The starting design is a 63-residue minibinder that lays two helices against a bacterial transcriptional regulator, the AbiEi antitoxin of a type IV toxin–antitoxin system.

Target sequence: MKQLQETGRLKKLSRGLYYVPRQSAYGALPPDDRKLVAAFLRDDNFLLLSPASYNTLELGGTQLYNRTVVYNHKRHGRFTFGNRTFDFRMKPRFPRRLSHEFLIVDLLNNLDELAEEHEDLLRNAQLKAPTLDRRKLMQAASNFGTVATKQLVKKWLDV

Starting design: MTLREEAEFALRKLRFYQDVYRDIVENPGENSEEWARIYAREIRRAREELEYLLRQLAEEAAQ

The binder's first helix runs along the target's Met90 to Arg93 and reaches His76. Its second helix stretches from the target's Gly77 and Arg89, past Asp112 and Glu113, to Val147 and Lys150. All structures and outcomes here are computed, and none has been measured. Each round edits the working design, the best one so far.

In the binder's first helix, Phe9 rests against the target's Arg93 and Tyr17 against its Pro92. With Phe9→Met and Tyr17→Met, would you call the result a stronger or weaker binder?

Prediction: Much weaker. The variant cannot be placed reliably on the target. Flexible methionines may be poor substitutes for flat rings along this loop, though either edit could be responsible.

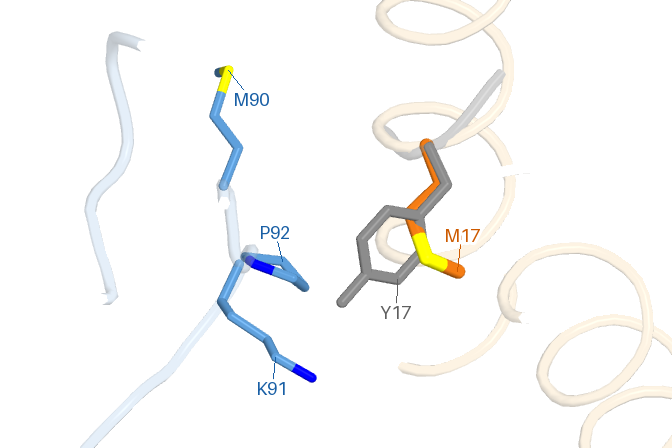
Tyr17→Met laid onto the earlier pose near the target's Met90, Lys91 and Pro92, with the old side chain gray, the new one orange and target residues blue. In every panel, a dashed line is a polar contact in that particular model; some don't hold up in repeat predictions, and the text doesn't count them.

Glu49, in the binder's second helix, touches the target's Val147 and forms a salt bridge with its Lys150. Is Glu49→Met expected to sacrifice binding strength?

Prediction: Yes, a great deal. No dependable bound arrangement emerges. Methionine could suit a valine neighbor but cannot pair with a lysine's charge, which suggests that the salt bridge matters.

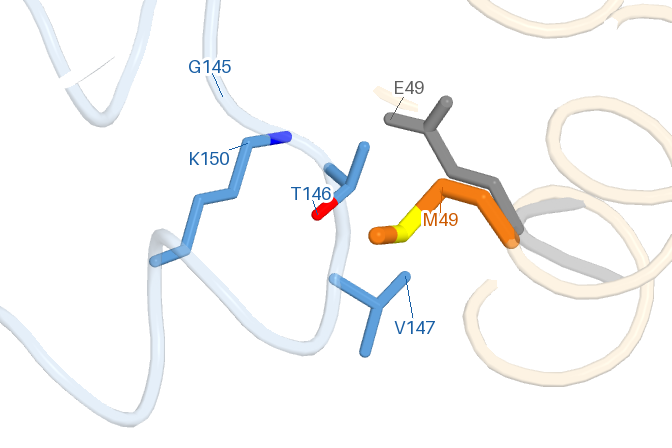
Glu49→Met laid onto the earlier pose beside the target's Thr146, Val147 and Lys150.

The binder's Phe9 meets the target's Arg93, while Glu49 meets Val147 and Lys150. Should I expect Phe9→Asp with Glu49→Trp to boost binding?

Prediction: No, expect a steep decline. The binder's position is again uncertain. Losing the acid at 49 may be enough to explain this, so the round says little about aspartate at 9.

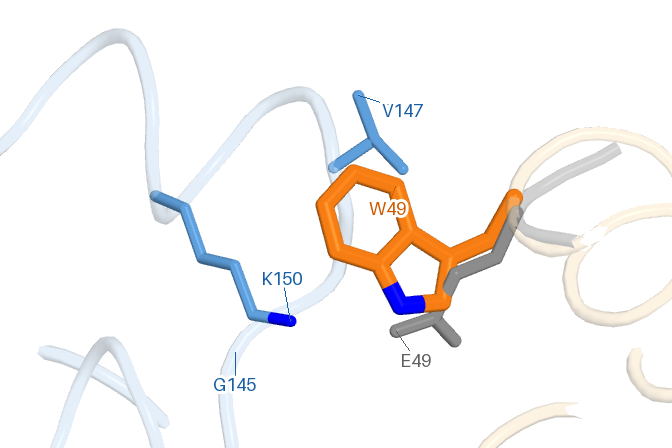
Glu49→Trp laid onto the earlier pose beside the target's Val147 and Lys150.

Lys13, in the binder's first helix, leans on the target's Pro92. Would leaving Lys13→Glu off a test panel mean missing a better binder?

Prediction: No, binding is expected to fall sharply. Glu13 keeps the Pro92 contact and adds a salt bridge to the target's Arg93. These contacts do not explain the loss, and they show that an attractive new charge pair need not improve a design.

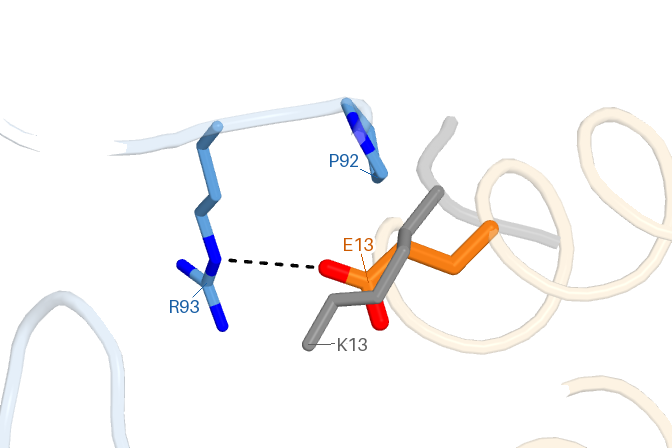
Lys13→Glu with the target's Pro92 and Arg93.

In the binder's second helix, Trp35 lies against the target's Gly77 and Arg89, while Arg45 touches Thr146 and hydrogen-bonds to the backbone of Asn109. Are Trp35→Tyr and Arg45→His together predicted to strengthen or weaken binding?

Prediction: They strengthen it, and both enter the working design. Tyr35 stays against Gly77 and hydrogen-bonds to the target's Asp87 and the backbones of Gly77 and Arg78. His45 keeps only the Thr146 contact, and the binder's Glu34 now sits near the like-charged Asp87. Tyrosine's hydroxyl may suit this polar patch, but neither edit can be credited alone.

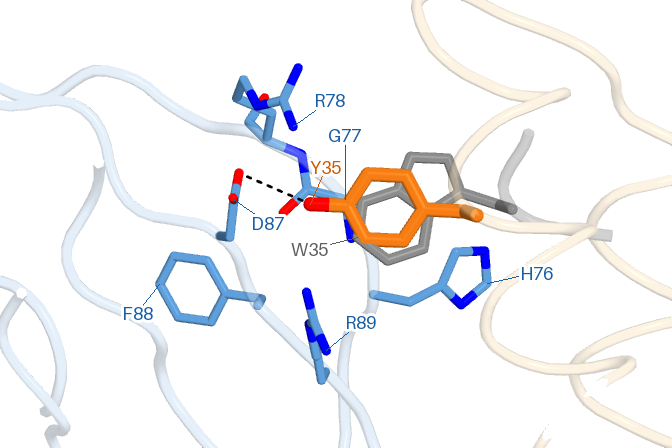
Trp35→Tyr among the target's Gly77, Arg78, Asp87 and Arg89.

The binder's Tyr17 now rests on the target's Lys91 and Pro92. Would the Tyr17→Phe variant be expected to bind less well than the working design?

Prediction: No, about as well. Phe17 keeps both contacts, while the binder's Asp23 gains a hydrogen bond to the target's His76 and its Asn31 meets Arg78. The ring seems to do the work here without needing a hydroxyl. The working design keeps Tyr17.

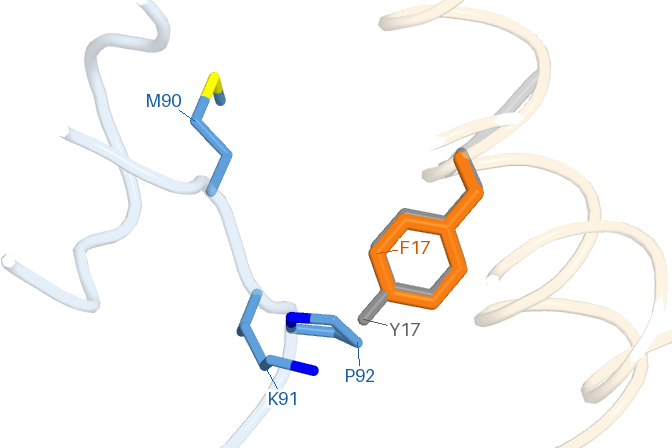
Tyr17→Phe beside the target's Met90, Lys91 and Pro92.

Along the binder's second helix, Glu42 forms a salt bridge with the target's Lys91, and Tyr52 covers its Val147. Would Glu42→Ser with Tyr52→Asp give a stronger or weaker modelled binder?

Prediction: Weaker. Neither new residue keeps a steady hold on the target, and the binder's Arg41 loses its hydrogen bond to Asn110 and its closeness to Arg89. Both replacements are probably too short to reach their former partners, though their shares of the loss are unknown.

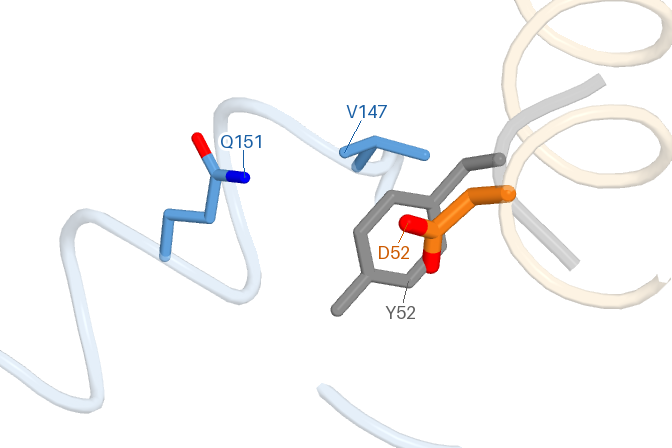
Tyr52→Asp near the target's Val147 and Gln151.

The binder's Lys13 touches the target's Pro92, and its Tyr39 touches His76 and hydrogen-bonds to the backbone of Met90. Do Lys13→Leu and Tyr39→Phe sacrifice predicted binding strength?

Prediction: Yes, heavily, and the variant has no well-defined place on the target. Phenylalanine lacks the hydroxyl for the Met90 bond, a plausible cost. Position 13 has already proved sensitive, however, so either edit may be at fault.

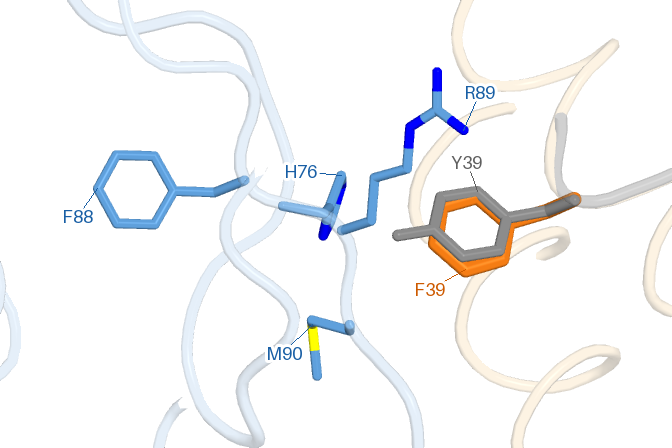
Tyr39→Phe with the target's His76, Arg89 and Met90.

Should I expect a boost from Lys13→Tyr alone, at the binder position that sits against the target's Pro92?

Prediction: No, expect a large decline. Tyr13 touches Pro92 and Arg93 and hydrogen-bonds to the latter, and the binder's Arg44 gains a salt bridge to Asp112. Meanwhile its Phe9 loses Arg93 and its Ile38 loses Arg89. Tyrosine and glutamate at 13 both engage Arg93, so disturbing that arginine might be the common problem.

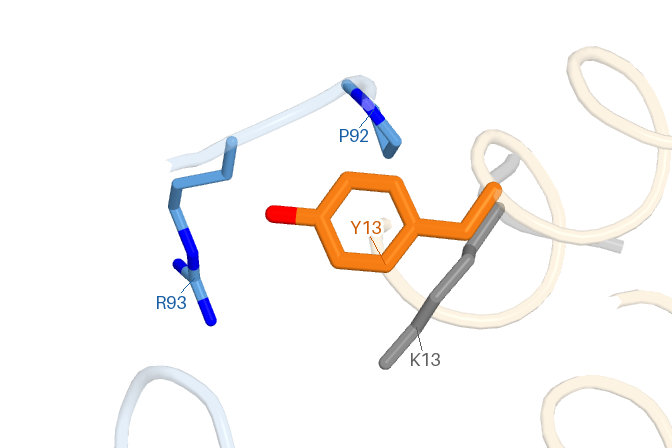
Lys13→Tyr with the target's Pro92 and Arg93.

The binder's Glu42 pairs with the target's Lys91, and Tyr52 lies over Val147. Would skipping Glu42→Arg with Tyr52→Phe mean missing a better binder?

Prediction: No, modelled binding drops steeply. Phe52 still covers Val147. Arg42 touches Lys91 and hydrogen-bonds to the Met90 backbone, but brings positive charge close to both Arg89 and Lys91. The binder's Arg44 and His45 gain bonds to Asp112, while Ile38 loses Arg89 and Arg41 loses Asn110. Repulsion at 42 is the likelier cause, although the edits are not separated.

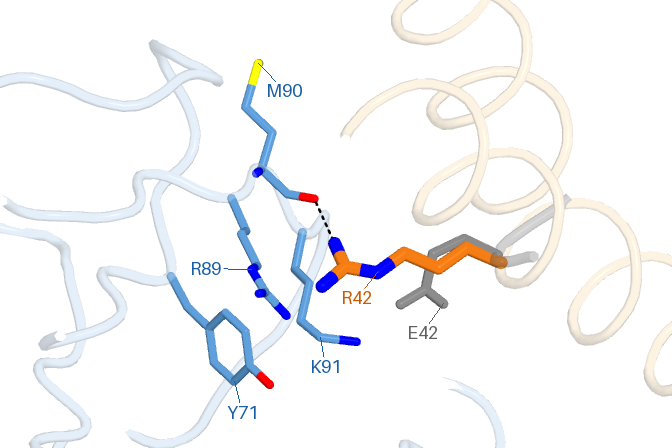
Glu42→Arg among the target's Tyr71, Arg89, Met90 and Lys91.

Ile24, in the binder's first helix, touches the target's His76, and Ile38, in the second, touches Arg89. Are Ile24→Val and Ile38→Pro predicted to strengthen or weaken binding?

Prediction: They weaken it greatly. Both contacts survive, but the binder's Tyr35 loses its hydrogen bonds to Gly77 and Asp87 and settles against Arg78. Proline cannot donate a helix's backbone hydrogen bond and may distort this stretch. The smaller valine could also contribute.

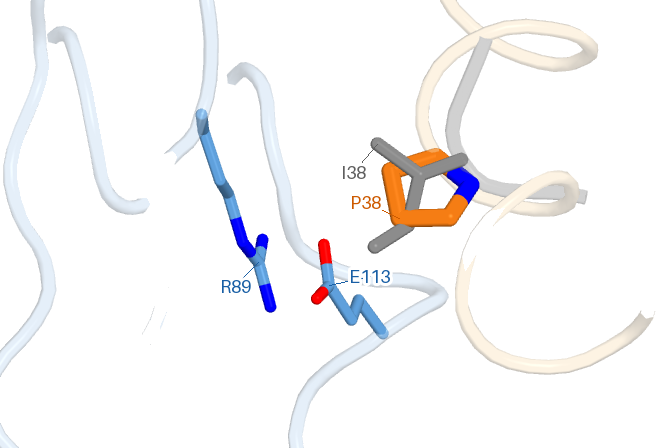
Ile38→Pro near the target's Arg89 and Glu113.

The binder's Arg41 forms salt bridges with the target's Asp112 and Glu113 and a hydrogen bond with Asn110, while lying near the positive Arg89. Would Arg41→Lys be expected to bind less well than the working design?

Prediction: No, about as well. Lys41 keeps both salt bridges and the hydrogen bond, and is no longer close to Arg89. Either long, positive side chain seems to satisfy this acidic patch. Arg41 stays.

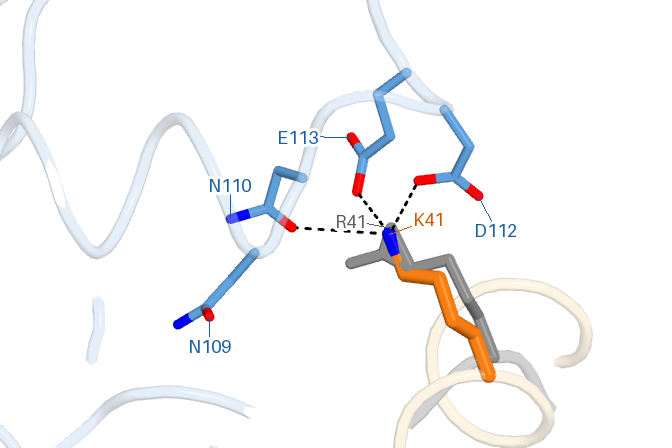
Arg41→Lys with the target's Asn110, Asp112 and Glu113.

If Glu42→Tyr replaced the binder's salt-bridge partner for the target's Lys91, would you expect a stronger or weaker binder?

Prediction: Stronger, and Tyr42 joins the working design. It lies against Lys91 and hydrogen-bonds to Arg89. The binder also gains hydrogen bonds from Tyr17 to Lys91 and Asp23 to His76, plus a contact from Asn31 to Arg78, while Tyr35 loses its Arg78 bond and Tyr39 leaves His76. A neutral ring with a hydroxyl probably serves both basic residues, offering the reach that serine lacks without arginine's charge.

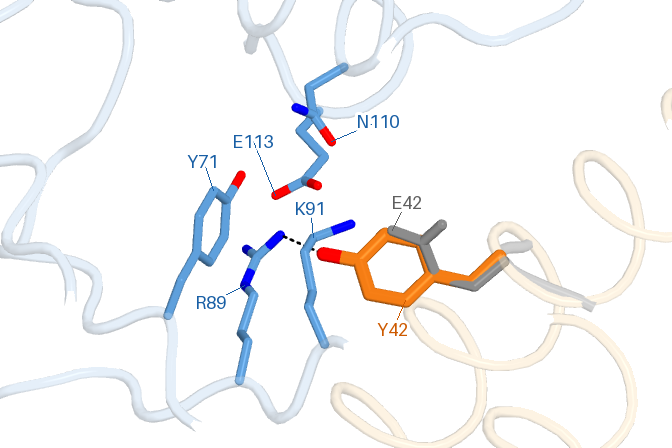
Glu42→Tyr among the target's Tyr71, Arg89, Lys91, Asn110 and Glu113.

The binder's Glu34 pairs with the target's Arg78 while sitting near Asp87, and Glu49 touches Val147 and pairs with Lys150. Do Glu34→Gln and Glu49→Ile cost predicted binding strength?

Prediction: Yes, a lot. No trustworthy placement is found. Both edits remove a salt-bridging acid, and the earlier losses at 49 make that position a sufficient suspect, leaving the effect of Gln34 open.

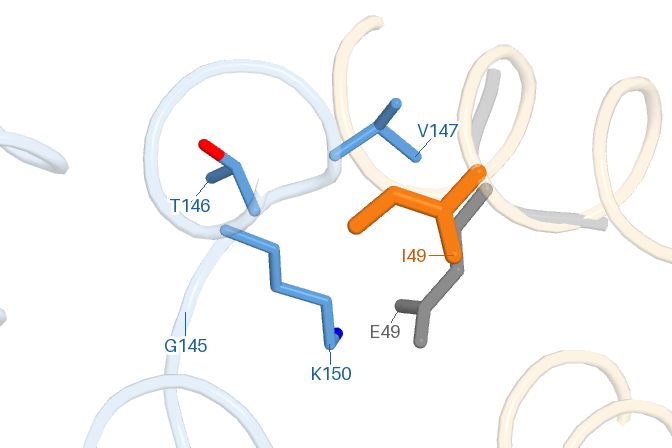
Glu49→Ile laid onto the earlier pose near the target's Thr146, Val147 and Lys150.

The binder's Lys13 rests on the target's Pro92, and Glu48, in its second helix, only grazes Val147. Should I expect Lys13→Glu with Glu48→Phe to boost binding?

Prediction: No, expect a decline. Glu13 again touches Pro92 and pairs with Arg93, Phe48 settles onto Val147, and the binder's Tyr35 regains its bond to the Arg78 backbone. The loss is milder than with Lys13→Glu alone, but the working design has since changed, so Phe48 cannot be credited.

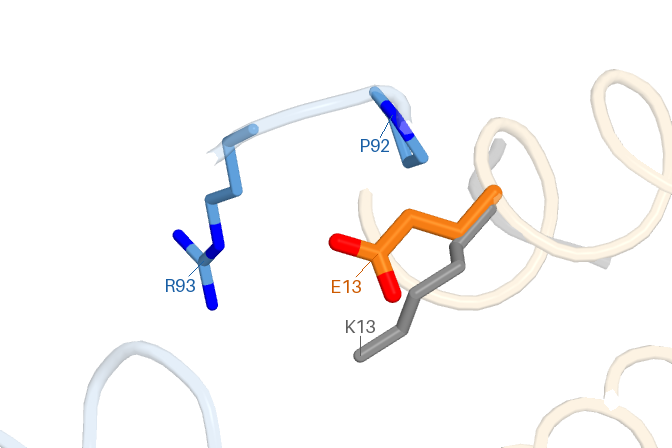
Lys13→Glu beside the target's Pro92 and Arg93.

The binder's Tyr35 sits against the target's Gly77 and hydrogen-bonds to its backbone and to Asp87. Would passing over Tyr35→Leu mean missing a better binder?

Prediction: No, it is expected to bind about the same. Leu35 gives up those bonds and leans on the target's His76. Nonpolar contact may compensate, which suggests that tyrosine's hydrogen bonds are dispensable and cautions against crediting them for the earlier gain. Tyr35 is retained.

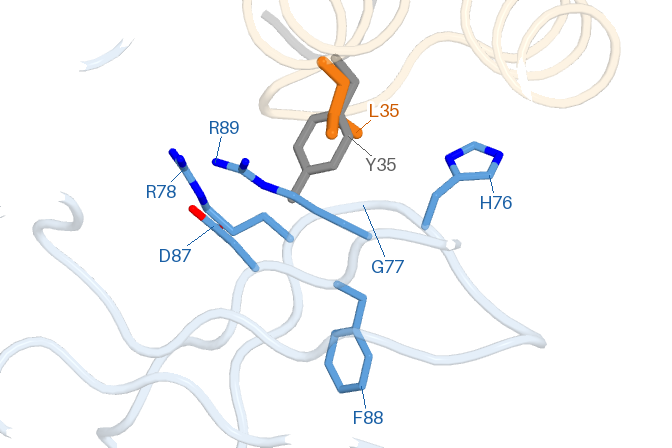
Tyr35→Leu among the target's His76, Gly77, Arg78 and Asp87.

The binder's Ile38 lies against the target's Arg89. Is Ile38→Pro on its own predicted to strengthen or weaken binding?

Prediction: It weakens it. Pro38 still touches Arg89 and the binder's Tyr39 regains His76, but Tyr17 loses its bond to Lys91 and Asn31 leaves Arg78. Proline is therefore costly even without the edit at 24, probably because it strains the helix.

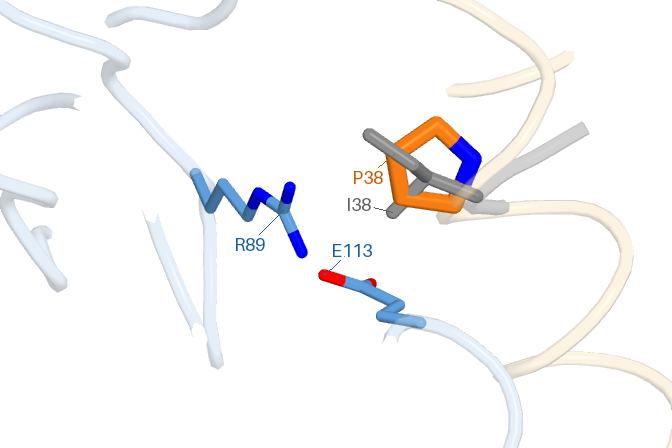
Ile38→Pro with the target's Arg89 and Glu113.

Arg44, in the binder's second helix, now forms a salt bridge with the target's Asp112. Would Arg44→His be expected to bind less well than the working design?

Prediction: No, about as well. His44 makes no lasting contact with the target, so this salt bridge appears optional, perhaps because the binder's Arg41 already serves the same acidic patch. Arg44 remains.

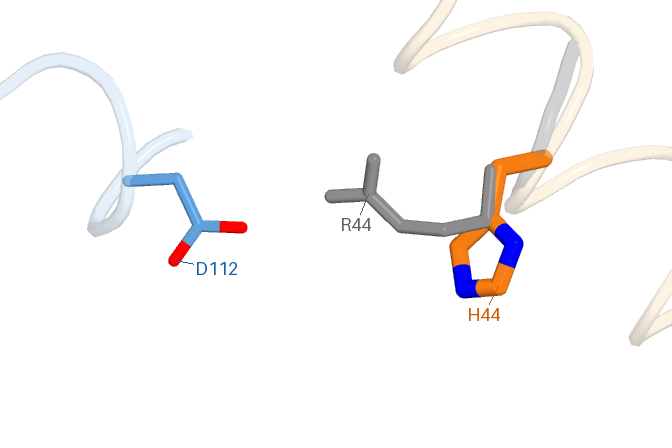
Arg44→His near the target's Asp112.

The binder's Glu49 touches the target's Val147 and pairs with Lys150. Would Glu49→Phe give a stronger or weaker modelled binder?

Prediction: Much weaker. Phe49 touches both residues but cannot form the salt bridge. The binder's Tyr52 loses Val147 and Arg44 loses Asp112, and new contacts from Tyr35 and Arg41 do not make up the loss. As with the other nonpolar replacements here, the missing negative charge is the likely cause.

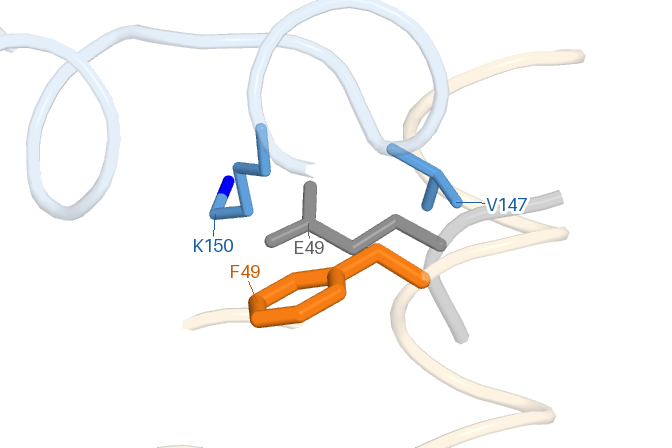
Glu49→Phe with the target's Val147 and Lys150.

The best design overall carries Trp35→Tyr, Arg45→His and Glu42→Tyr. It is predicted to bind far better than the starting design, with a confidently modelled interface.

Final design: MTLREEAEFALRKLRFYQDVYRDIVENPGENSEEYARIYARYIRHAREELEYLLRQLAEEAAQ

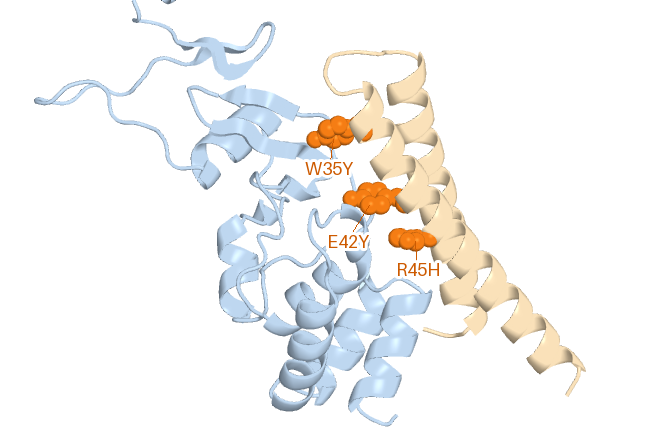
The whole final complex, with the target pale blue, the binder pale orange and the side chains that differ from the start as orange spheres.

The predictions favor a binder that covers the target's Met90 to Arg93 with rings at 9, 16 and 17, where tyrosine and phenylalanine both serve at 17, and that keeps lysine at 13. On the second helix they favor tyrosine at 42 for the target's Arg89 and Lys91, arginine or lysine at 41 for Asp112 and Glu113, and glutamate at 49 for Lys150. Tyr39's bond to the Met90 backbone and Tyr52's cover of Val147 look worth keeping, though neither is tested alone. Position 35 accepts tyrosine or leucine, 44 can do without its salt bridge, and histidine at 45 is supported only alongside the edit at 35. The predictions argue against nonpolar residues at 49, replacing Lys13, proline at 38 and, less certainly, a short or positive side chain at 42.